Student: What kind of surface does this binder cover?

Tutor: A stretch of strands and loops, rich in valine, threonine and proline, on a spore coat protein U/FanG domain-containing protein from Paracoccaceae. Two binder helices lie across it. All structures and outcomes here are computed, and none has been tested experimentally.

Student: The target sequence is MNRLQCLSLVAFVASAPVALHAAEVASTNLSVTATVLDSCVVTAPTGLVFASVNAGAATNQSVQGSVAVVCTAAKSSVSVKMEGGDNAAMGKRYMKNTSNDLLPYVITSDAAHTSAVAIDGALYTGPLNAVSPNVFPVYGQVPAGSYAAGVYTDTVRVTLNY

The starting binder, our first parent sequence, is SKKREKVQKAFMELLEMMMEYYKNAFKEARENGGSKEMFEMIREQMEEQAEEFMKKYLQLMKAVEEEEEAEEQ

In silico complex, binder last:
């Protein structure tokens, strides 16, 4: 660290001349730096909990959770995407119980379950506010059907693209 | 700093949401006669979410700190 240290030593040496056209003229360097720091984190303050799944249920079963994004600066356009989870197969999401039985479910962005979030699809596309939490509801639905009893779980990775 | 305080407030709001959600999940499981396995699953999910939550909080607070250091130059 010999020649690169000259810049730090110039700060302590009496007079710091820098030559521009001939040797031995006074000069100094102006360092110009600009840093654009832009960070977001995606978090899920809640998961999806199906507290009860009835074998042979005649009706759909639905739950709500949420995803949140906090950014240090506003974003004009982002995509919040959801992966298939740990038990995805054939383009469908499944939960699994301790006996390895599979339970199909869909994720929707609306309570009426009309806007499905496909595997690797977007839960949300649009702007994000700076600092204030951007909270997006997430809905899960198990279609009516006959299923083995048990507690079923899955983990879905959520990503932010911008 | 003002940005640091705002991020802390944002995460406090999300923490309150997490606490209320799992409180209600335990209540619903109890009211529906939930099994021991169901209560264990809810607890495990809550613990995992809390760990990730803290990790994301610290990650963003570090980013804020780096932004403030750059602005001081």
């Amino acid at each position: 660290m010999n020649r690169l240290q000259c810049l730090s030593l110039v700060a302590f040496v009496a007079s710091a001349p820098v030559a521009l056209h001939a040797a031995e003229v006074a000069s100094t360097n102006l360092s110009v730096t600009a840093t654009v720091l832009d960070s977001c984190v995606v978090t899920a303050p809640t998961g999806l909990v199906f507290a009860s799944v009835n074998a042979g249920a005649a009706t759909n079963q639905s739950v709500q959770g949420s995803v949140a994004v906090v950014c240090t600066a506003a974003k004009s356009s982002v995509s919040v995407k959801m992966e298939g989870g740990d038990n995805a197969a054939m383009g469908k999401r499944y939960m699994k119980n301790t006996s390895n039985d599979l339970l199909p479910y869909v994720i929707t962005s609306d309570a009426a379950h009309t806007s499905a979030v496909a595997i690797d699809g977007a839960l949300y596309t649009g702007p994000l506010n700076a600092v204030s939490p951007n909270v997006f509801p997430v809905y899960g639905q198990v279609p009516a059907g006959s299923y083995a009893a048990g507690v079923y779980t899955d983990t879905v990775r959520v990503t932010l693209n911008y | 700093s003002k940005k640091r305080e705002k991020v802390q407030k944002a995460f406090m709001e999300l923490l309150e949401m997490m606490m209320e959600y799992y409180k209600n999940a335990f209540k619903e499981a109890r009211e529906n006669g939930g099994s021991k396995e169901m209560f264990e699953m809810i607890r495990e999910q809550m613990e995992e979410q809390a760990e990730e939550f803290m990790k994301k909080y610290l990650q963003l607070m570090k980013a804020v700190e780096e932004e403030e250091e750059a602005e001081e130059q």

What does L14R+Q59E+A63L do? Binder L14 rests against target P45, A68 and P133, Q59 meets target V41, and A63 grazes target S39.

Tutor: It is predicted to weaken binding greatly, leaving no reliable placement. A charged arginine among those nonpolar groups is a likely cause, though not an isolated one.

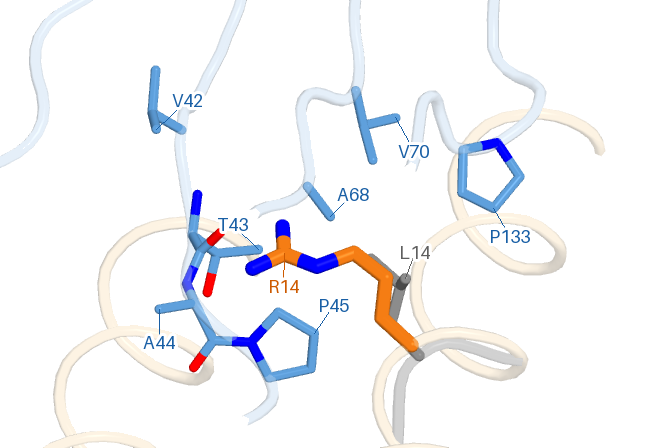
L14R overlaid on the parent's pose near target P45, A68 and P133, with the old side chain gray, the new one orange and target residues blue. In every panel, a dashed line is a polar contact in that particular model; the text counts only contacts that most of the models share.

Student: What about A10F+L14N+Y22T+F53L? Besides L14's contacts, A10 touches target P133, Y22 hydrogen-bonds to the target's G47 backbone, and F53 brushes target T43.

Tutor: The calculation strongly disfavors it and cannot place it with confidence. Position 14 again turns polar, and phenylalanine may crowd position 10.

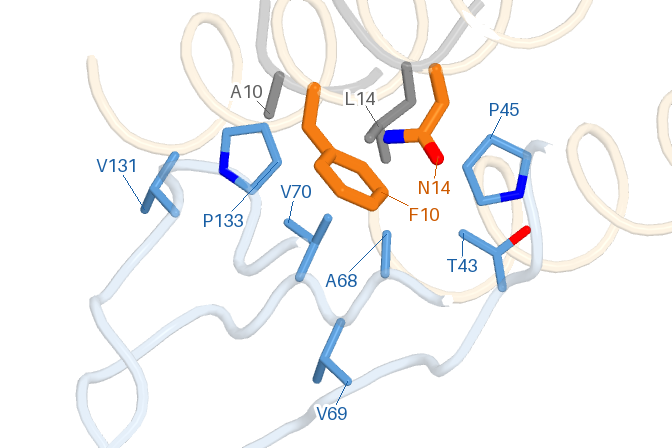
L14N and A10F overlaid on the parent's pose near target P45, A68 and P133.

Student: And A10I+I42V+F53Y? A10 and F53 sit as before, and I42 contacts target V49.

Tutor: Predicted binding is much weaker. I10 reaches target V70, V131, S132 and P133, but V42 and Y53 make no lasting contact. The binder shifts, E13 and L14 leave target P133, and M17 leaves target V135. Extra bulk at position 10 may pry the first helix away.

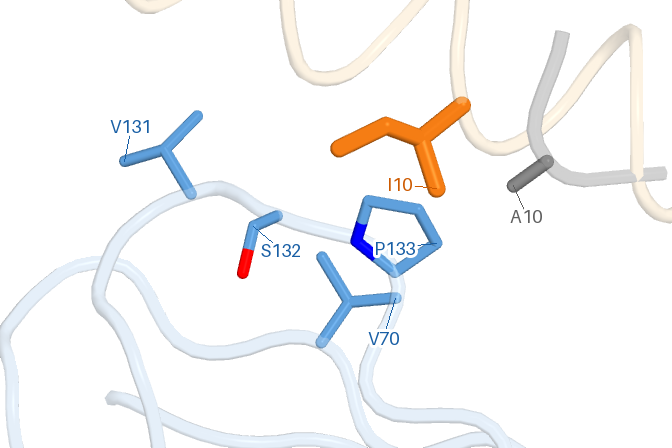
A10I beside target V70, V131, S132 and P133.

Student: In M17F+Y21L+E37I+E67Q, M17 starts against target P45 and V135, and E37 against target V151. Y21 covers target T46, G47 and V49, hydrogen-bonding to the backbone of G47, V49 and Q64. E67 touches target L37 and hydrogen-bonds to T72.

Tutor: This is heavily disfavored, with no dependable model of the complex. Reshaping positions 17 and 21, one helical turn apart, could spoil their joint fit.

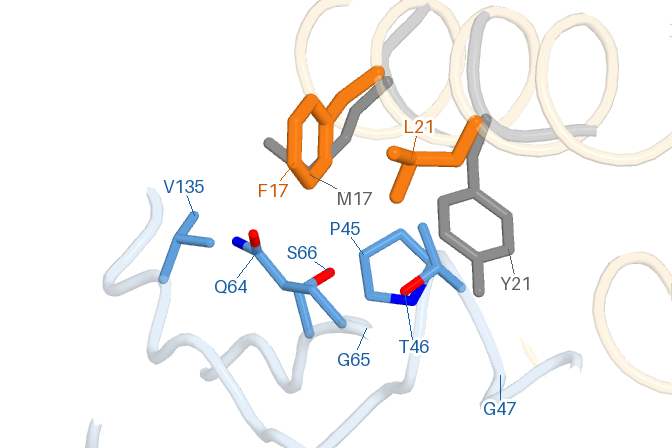
Y21L and M17F overlaid on the parent's pose near target P45, T46, G47 and V135.

Student: How does A10K+M41G fare? A10 faces target P133, and M41 lies on target V151 and T153.

Tutor: It is predicted to weaken binding sharply, and the placement becomes uncertain. Lysine may be too long for its site, while glycine removes a side chain and tends to destabilize helices.

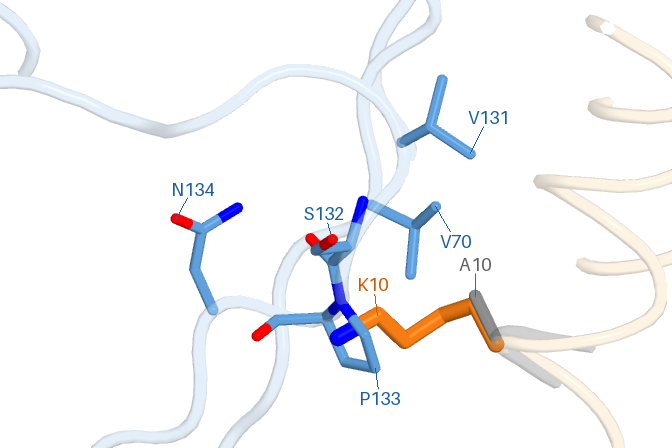
A10K overlaid on the parent's pose near target V131 and P133.

Student: Take K3Y+M17T+L60E. K3 hydrogen-bonds to the target's T72 backbone, M17 meets target P45 and V135, and L60 nestles among target S39, C40, V41, V70 and T72.

Tutor: The calculation disfavors it by a wide margin and finds no convincing arrangement. Burying a carboxylate beside two valines is probably costly, and threonine has less reach than methionine.

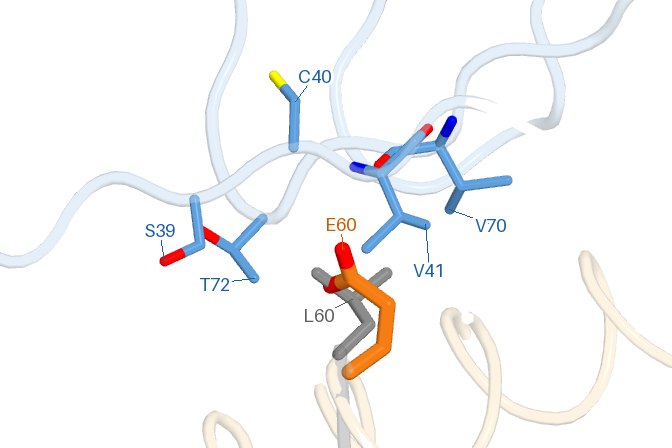
L60E overlaid on the parent's pose among target S39, C40, V41, V70 and T72.

Student: What of V7I+E52D? V7 only skims target V131, and E52 has no lasting target contact.

Tutor: The pair is predicted to strengthen binding and becomes the parent sequence. I7 engages target V70, T72 and V131, and D52 comes near target V42 and T43. The binder shifts: K56 gains a hydrogen bond to the target's V42 backbone, Q49 loses one to A44, and E13 leaves target P133. Isoleucine's extra carbon plausibly fills a gap, though D52 may contribute.

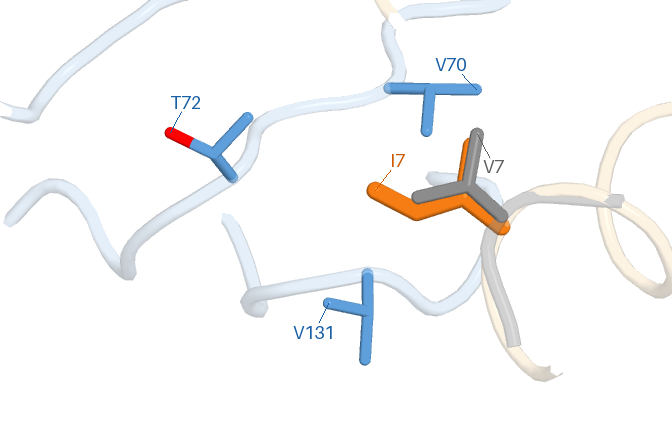
V7I beside target V70, T72 and V131, with the old binder overlaid on the new pose.

Student: And K62F+E66M+E69F? K62 and E66 have no steady partner on the target, while E69 touches target V18.

Tutor: The variant is disfavored. None of the new side chains keeps a target contact, and Q59 slips off target V41 as the binder moves. Hydrophobic groups presumably offer little with nothing to cover.

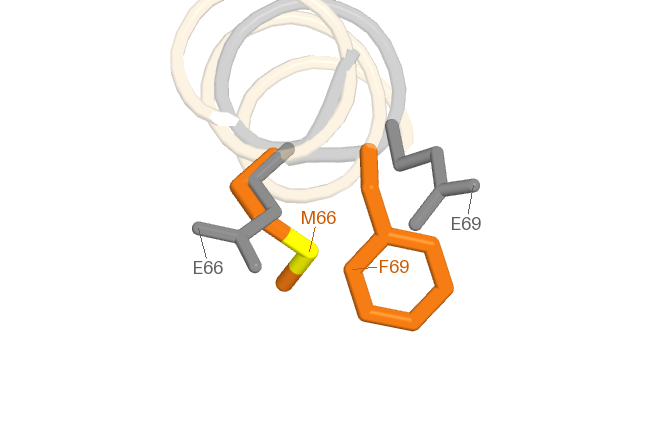
E69F and E66M, with the old binder overlaid on the new pose and no target residue close enough to show.

Student: Consider M17I+M18L+L60W. Both methionines touch target P45, M17 also reaches V135, and L60 occupies the site by target V41 and V70.

Tutor: Predicted binding falls steeply, and no trustworthy placement remains. All three stay hydrophobic, so shape is the likelier problem, perhaps an oversized tryptophan.

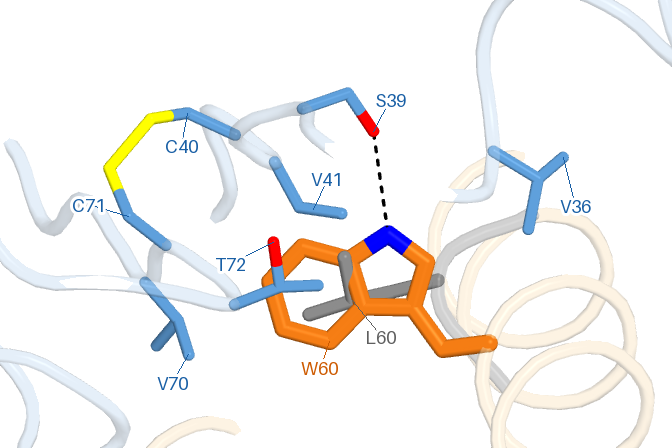
L60W among target S39, C40, V41, V70 and T72.

Student: What happens with Y21F+Q49A+A63V? Y21 now lies on target T46 and G47, hydrogen-bonding to the G47 and V49 backbone. Q49 brushes target A44, T46 and G47, and A63 brushes S39.

Tutor: The calculation favors it, and all three substitutions carry forward. In a shifted pose, F21 covers target T46, G47 and V49, and M17 gains target T46. A49 and V63 make only light contact. The tyrosine's hydrogen bonds appear dispensable here, perhaps because the ring supplies the useful packing.

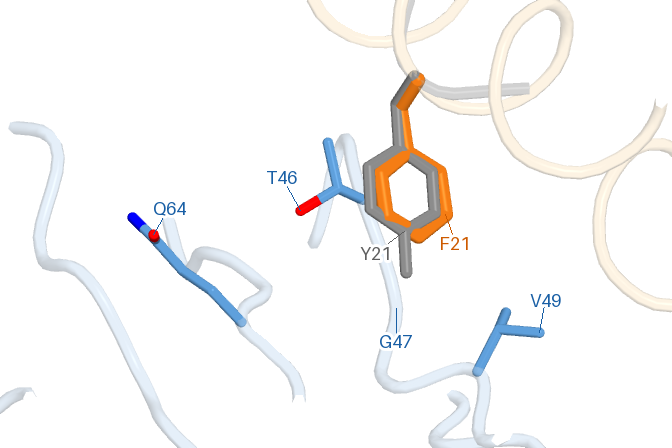
Y21F beside target T46, G47 and V49, with the old binder overlaid on the new pose.

Student: How about K3Y+E48Y+K56R? K3 bonds to the target's T72 backbone, E48 has no regular target contact, and K56 lies along target V41 while bonding to the V42 backbone.

Tutor: It is predicted to weaken binding. Y3 touches target T72 and V131, R56 touches V41 and T43, and Y48 finds no partner. Both backbone hydrogen bonds vanish, and L60 loses target C40. The new packing apparently fails to compensate.

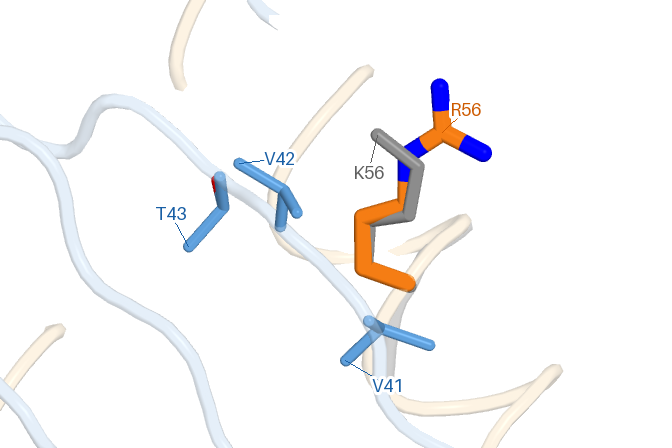
K56R beside target V41, V42 and T43, with the old binder overlaid on the new pose.

Student: In A25K+F53I+E65K+E67Q, A25 and E65 begin without steady target contacts, F53 grazes target T43, and E67 hydrogen-bonds to target T72.

Tutor: This variant is favored and takes over as the parent sequence. K25 lies against target V49 and hydrogen-bonds to its backbone, I53 meets target P45, and Q67 trades target T72 for L37. K65 stays clear. Y22 regains its bond to target G47, N32 reaches target S52, and I7 loses target T72. Lysine suits an exposed backbone carbonyl, and isoleucine a proline ring, but credit cannot be divided.

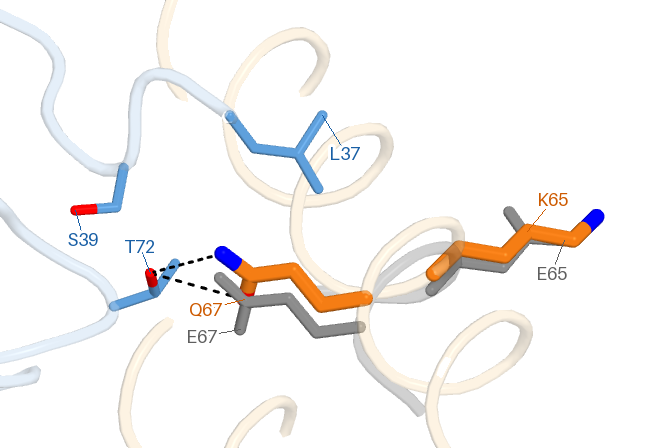
E67Q and E65K, shown with target L37, S39 and T72.

Student: And M18N+M38Q+M41N? M18 touches target P45, M38 covers target A51 and V151, and M41 covers V151 and T153.

Tutor: Predicted binding hardly changes, so the parent sequence stays. N18 hydrogen-bonds to the target's P45 backbone, and Q38 and N41 retain V151. Some packing disappears, including L14's with target P133, though L14 gains P45. These three positions seem to tolerate amides.

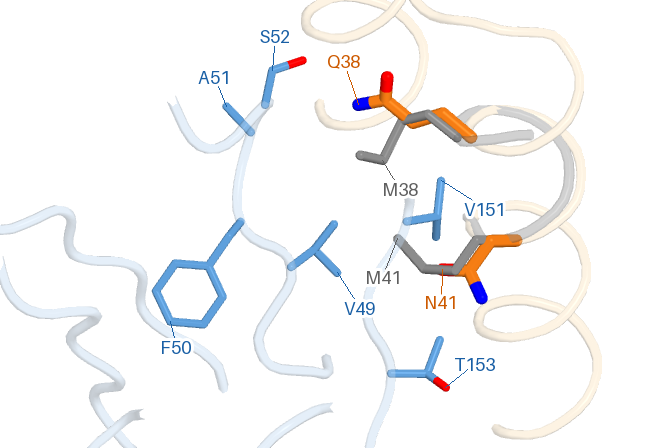
M41N and M38Q near target A51, V151 and T153.

Student: What about M18N+N32E+Q45T+Q67E? M18 is on target P45, N32 on S52 and Q67 on L37, while Q45 skims target L48 and V49.

Tutor: The calculation has no real preference, and nothing is kept. N18 again bonds to the target's P45 backbone, and E67 recovers the bond to T72. E32 only brushes target A51, and T45 loses contact. Gains and losses may cancel.

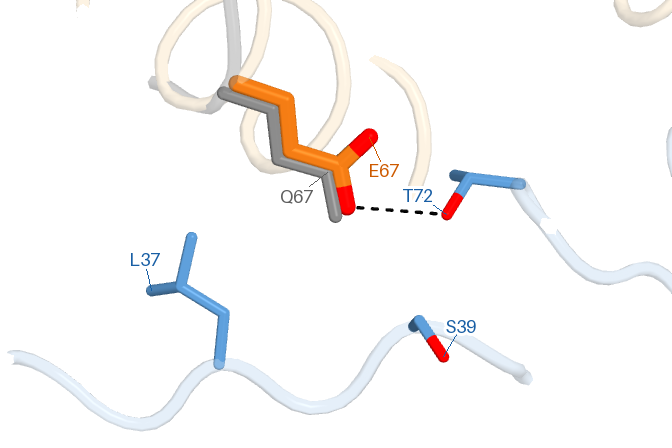
Q67E near target L37, S39 and T72.

Student: Take K3Q+F11L+E37R+L60D. K3 bonds to target T72, F11 touches V70, E37 touches V151, and L60 contacts target S39, V41, V70 and T72.

Tutor: It is strongly disfavored, with no credible bound arrangement. As with L60E, an acid in this largely nonpolar site is a reasonable suspect.

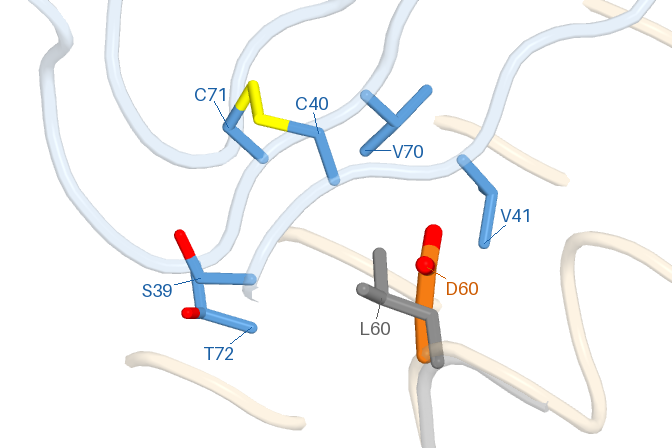
L60D overlaid on the parent's pose among target S39, V41, V70 and T72.

Student: What does I7V+F11M+M41S+L60A do? I7 meets target V131, F11 meets V70, M41 meets V151 and T153, and L60 sits as before.

Tutor: Binding is predicted to weaken. V7 keeps target V131 and M11 spans V41 and V70, but S41 hardly reaches its partners, and A60 retains only V41. Smaller side chains probably leave the interface underfilled.

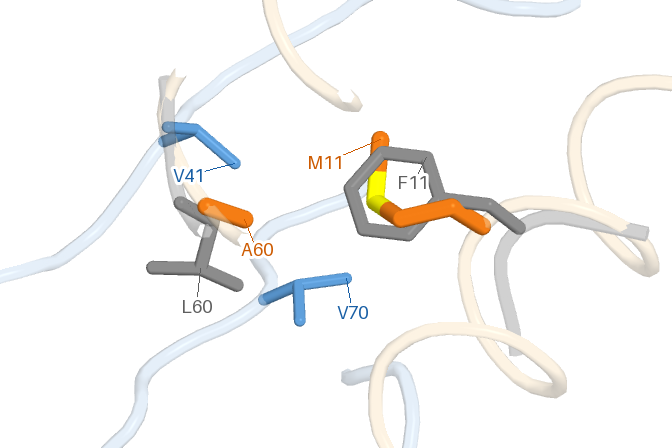
L60A and F11M beside target V41 and V70, with the old binder overlaid on the new pose.

Student: And M38Q+V64A? M38 lies on target A51 and V151, and V64 on target T72.

Tutor: The predictions are about level, leaving the parent sequence in place. Q38 hydrogen-bonds to the target's A51 backbone, perhaps offsetting lost packing: A64 merely grazes target T72, and E28, N32 and M41 lose target A51, S52 and T153, respectively.

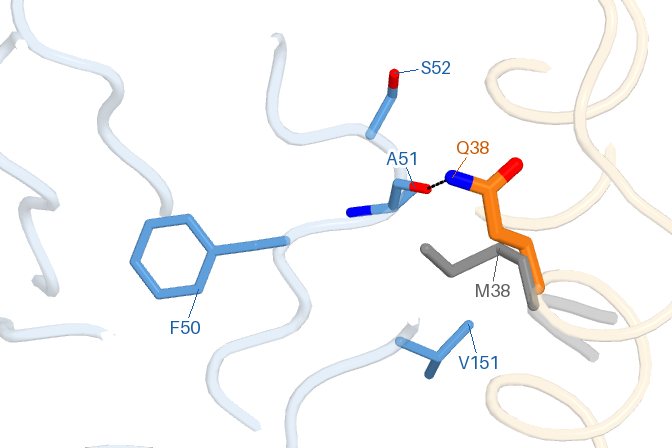
M38Q near target A51, S52 and V151.

Student: How does M17G+F21K fare? M17 contacts target P45, T46 and V135, and F21 contacts T46 and V49.

Tutor: The calculation disfavors it. G17 loses its contacts, K21 keeps only target T46, and K25's backbone bond moves from target V49 to G47. Stripping nonpolar cover from this loop likely explains the decline.

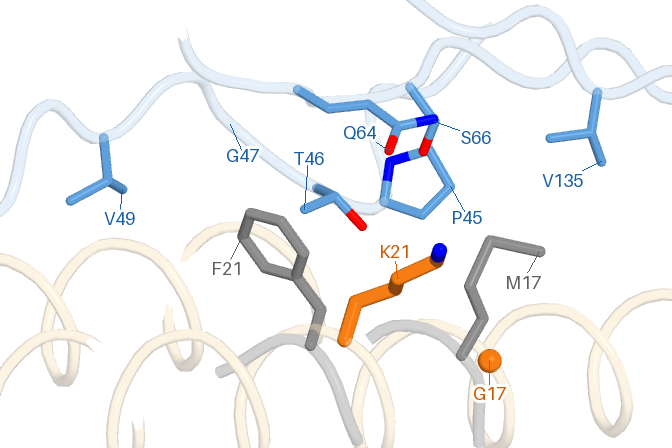
F21K and M17G near target P45, T46, V49 and V135.

Student: Which design is best overall?

Tutor: The one combining V7I+E52D, Y21F+Q49A+A63V and A25K+F53I+E65K+E67Q. The calculation favors it greatly over the start and models its interface with confidence.

Its sequence is SKKREKIQKAFMELLEMMMEFYKNKFKEARENGGSKEMFEMIREQMEEAAEDIMKKYLQLMKVVKEQEEAEEQ

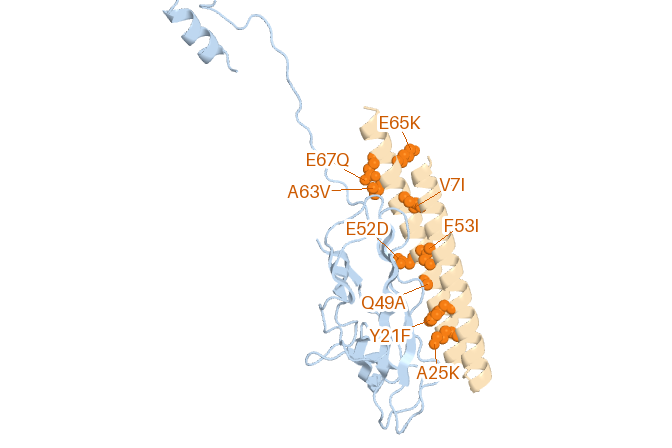
The final complex, with the target pale blue, the binder pale orange and side chains that differ from the start as orange spheres.

Student: So what does this target want from a binder?

Tutor: The predictions favor well-fitted nonpolar side chains over two patches, although every substitution was assessed alongside others. Binder I7, F11 and L60 serve the patch around target V41, V70 and V131. A small A10, with L14, M17, an aromatic residue at 21 and I53, covers the region of target P45, T46, V49 and P133.

Around these, the favored design hydrogen-bonds to the target's backbone through K3, Y22, K25 and K56, and to target T43 through D52. Binder positions 18, 38 and 41 can take amides, and 67 appears to accept glutamine or glutamate.

The calculations argue against enlarging position 10, making 14 polar, stripping 17 and 21 of their nonpolar bulk, putting an acid, alanine or tryptophan at 60, and adding hydrophobic groups where they meet no target surface.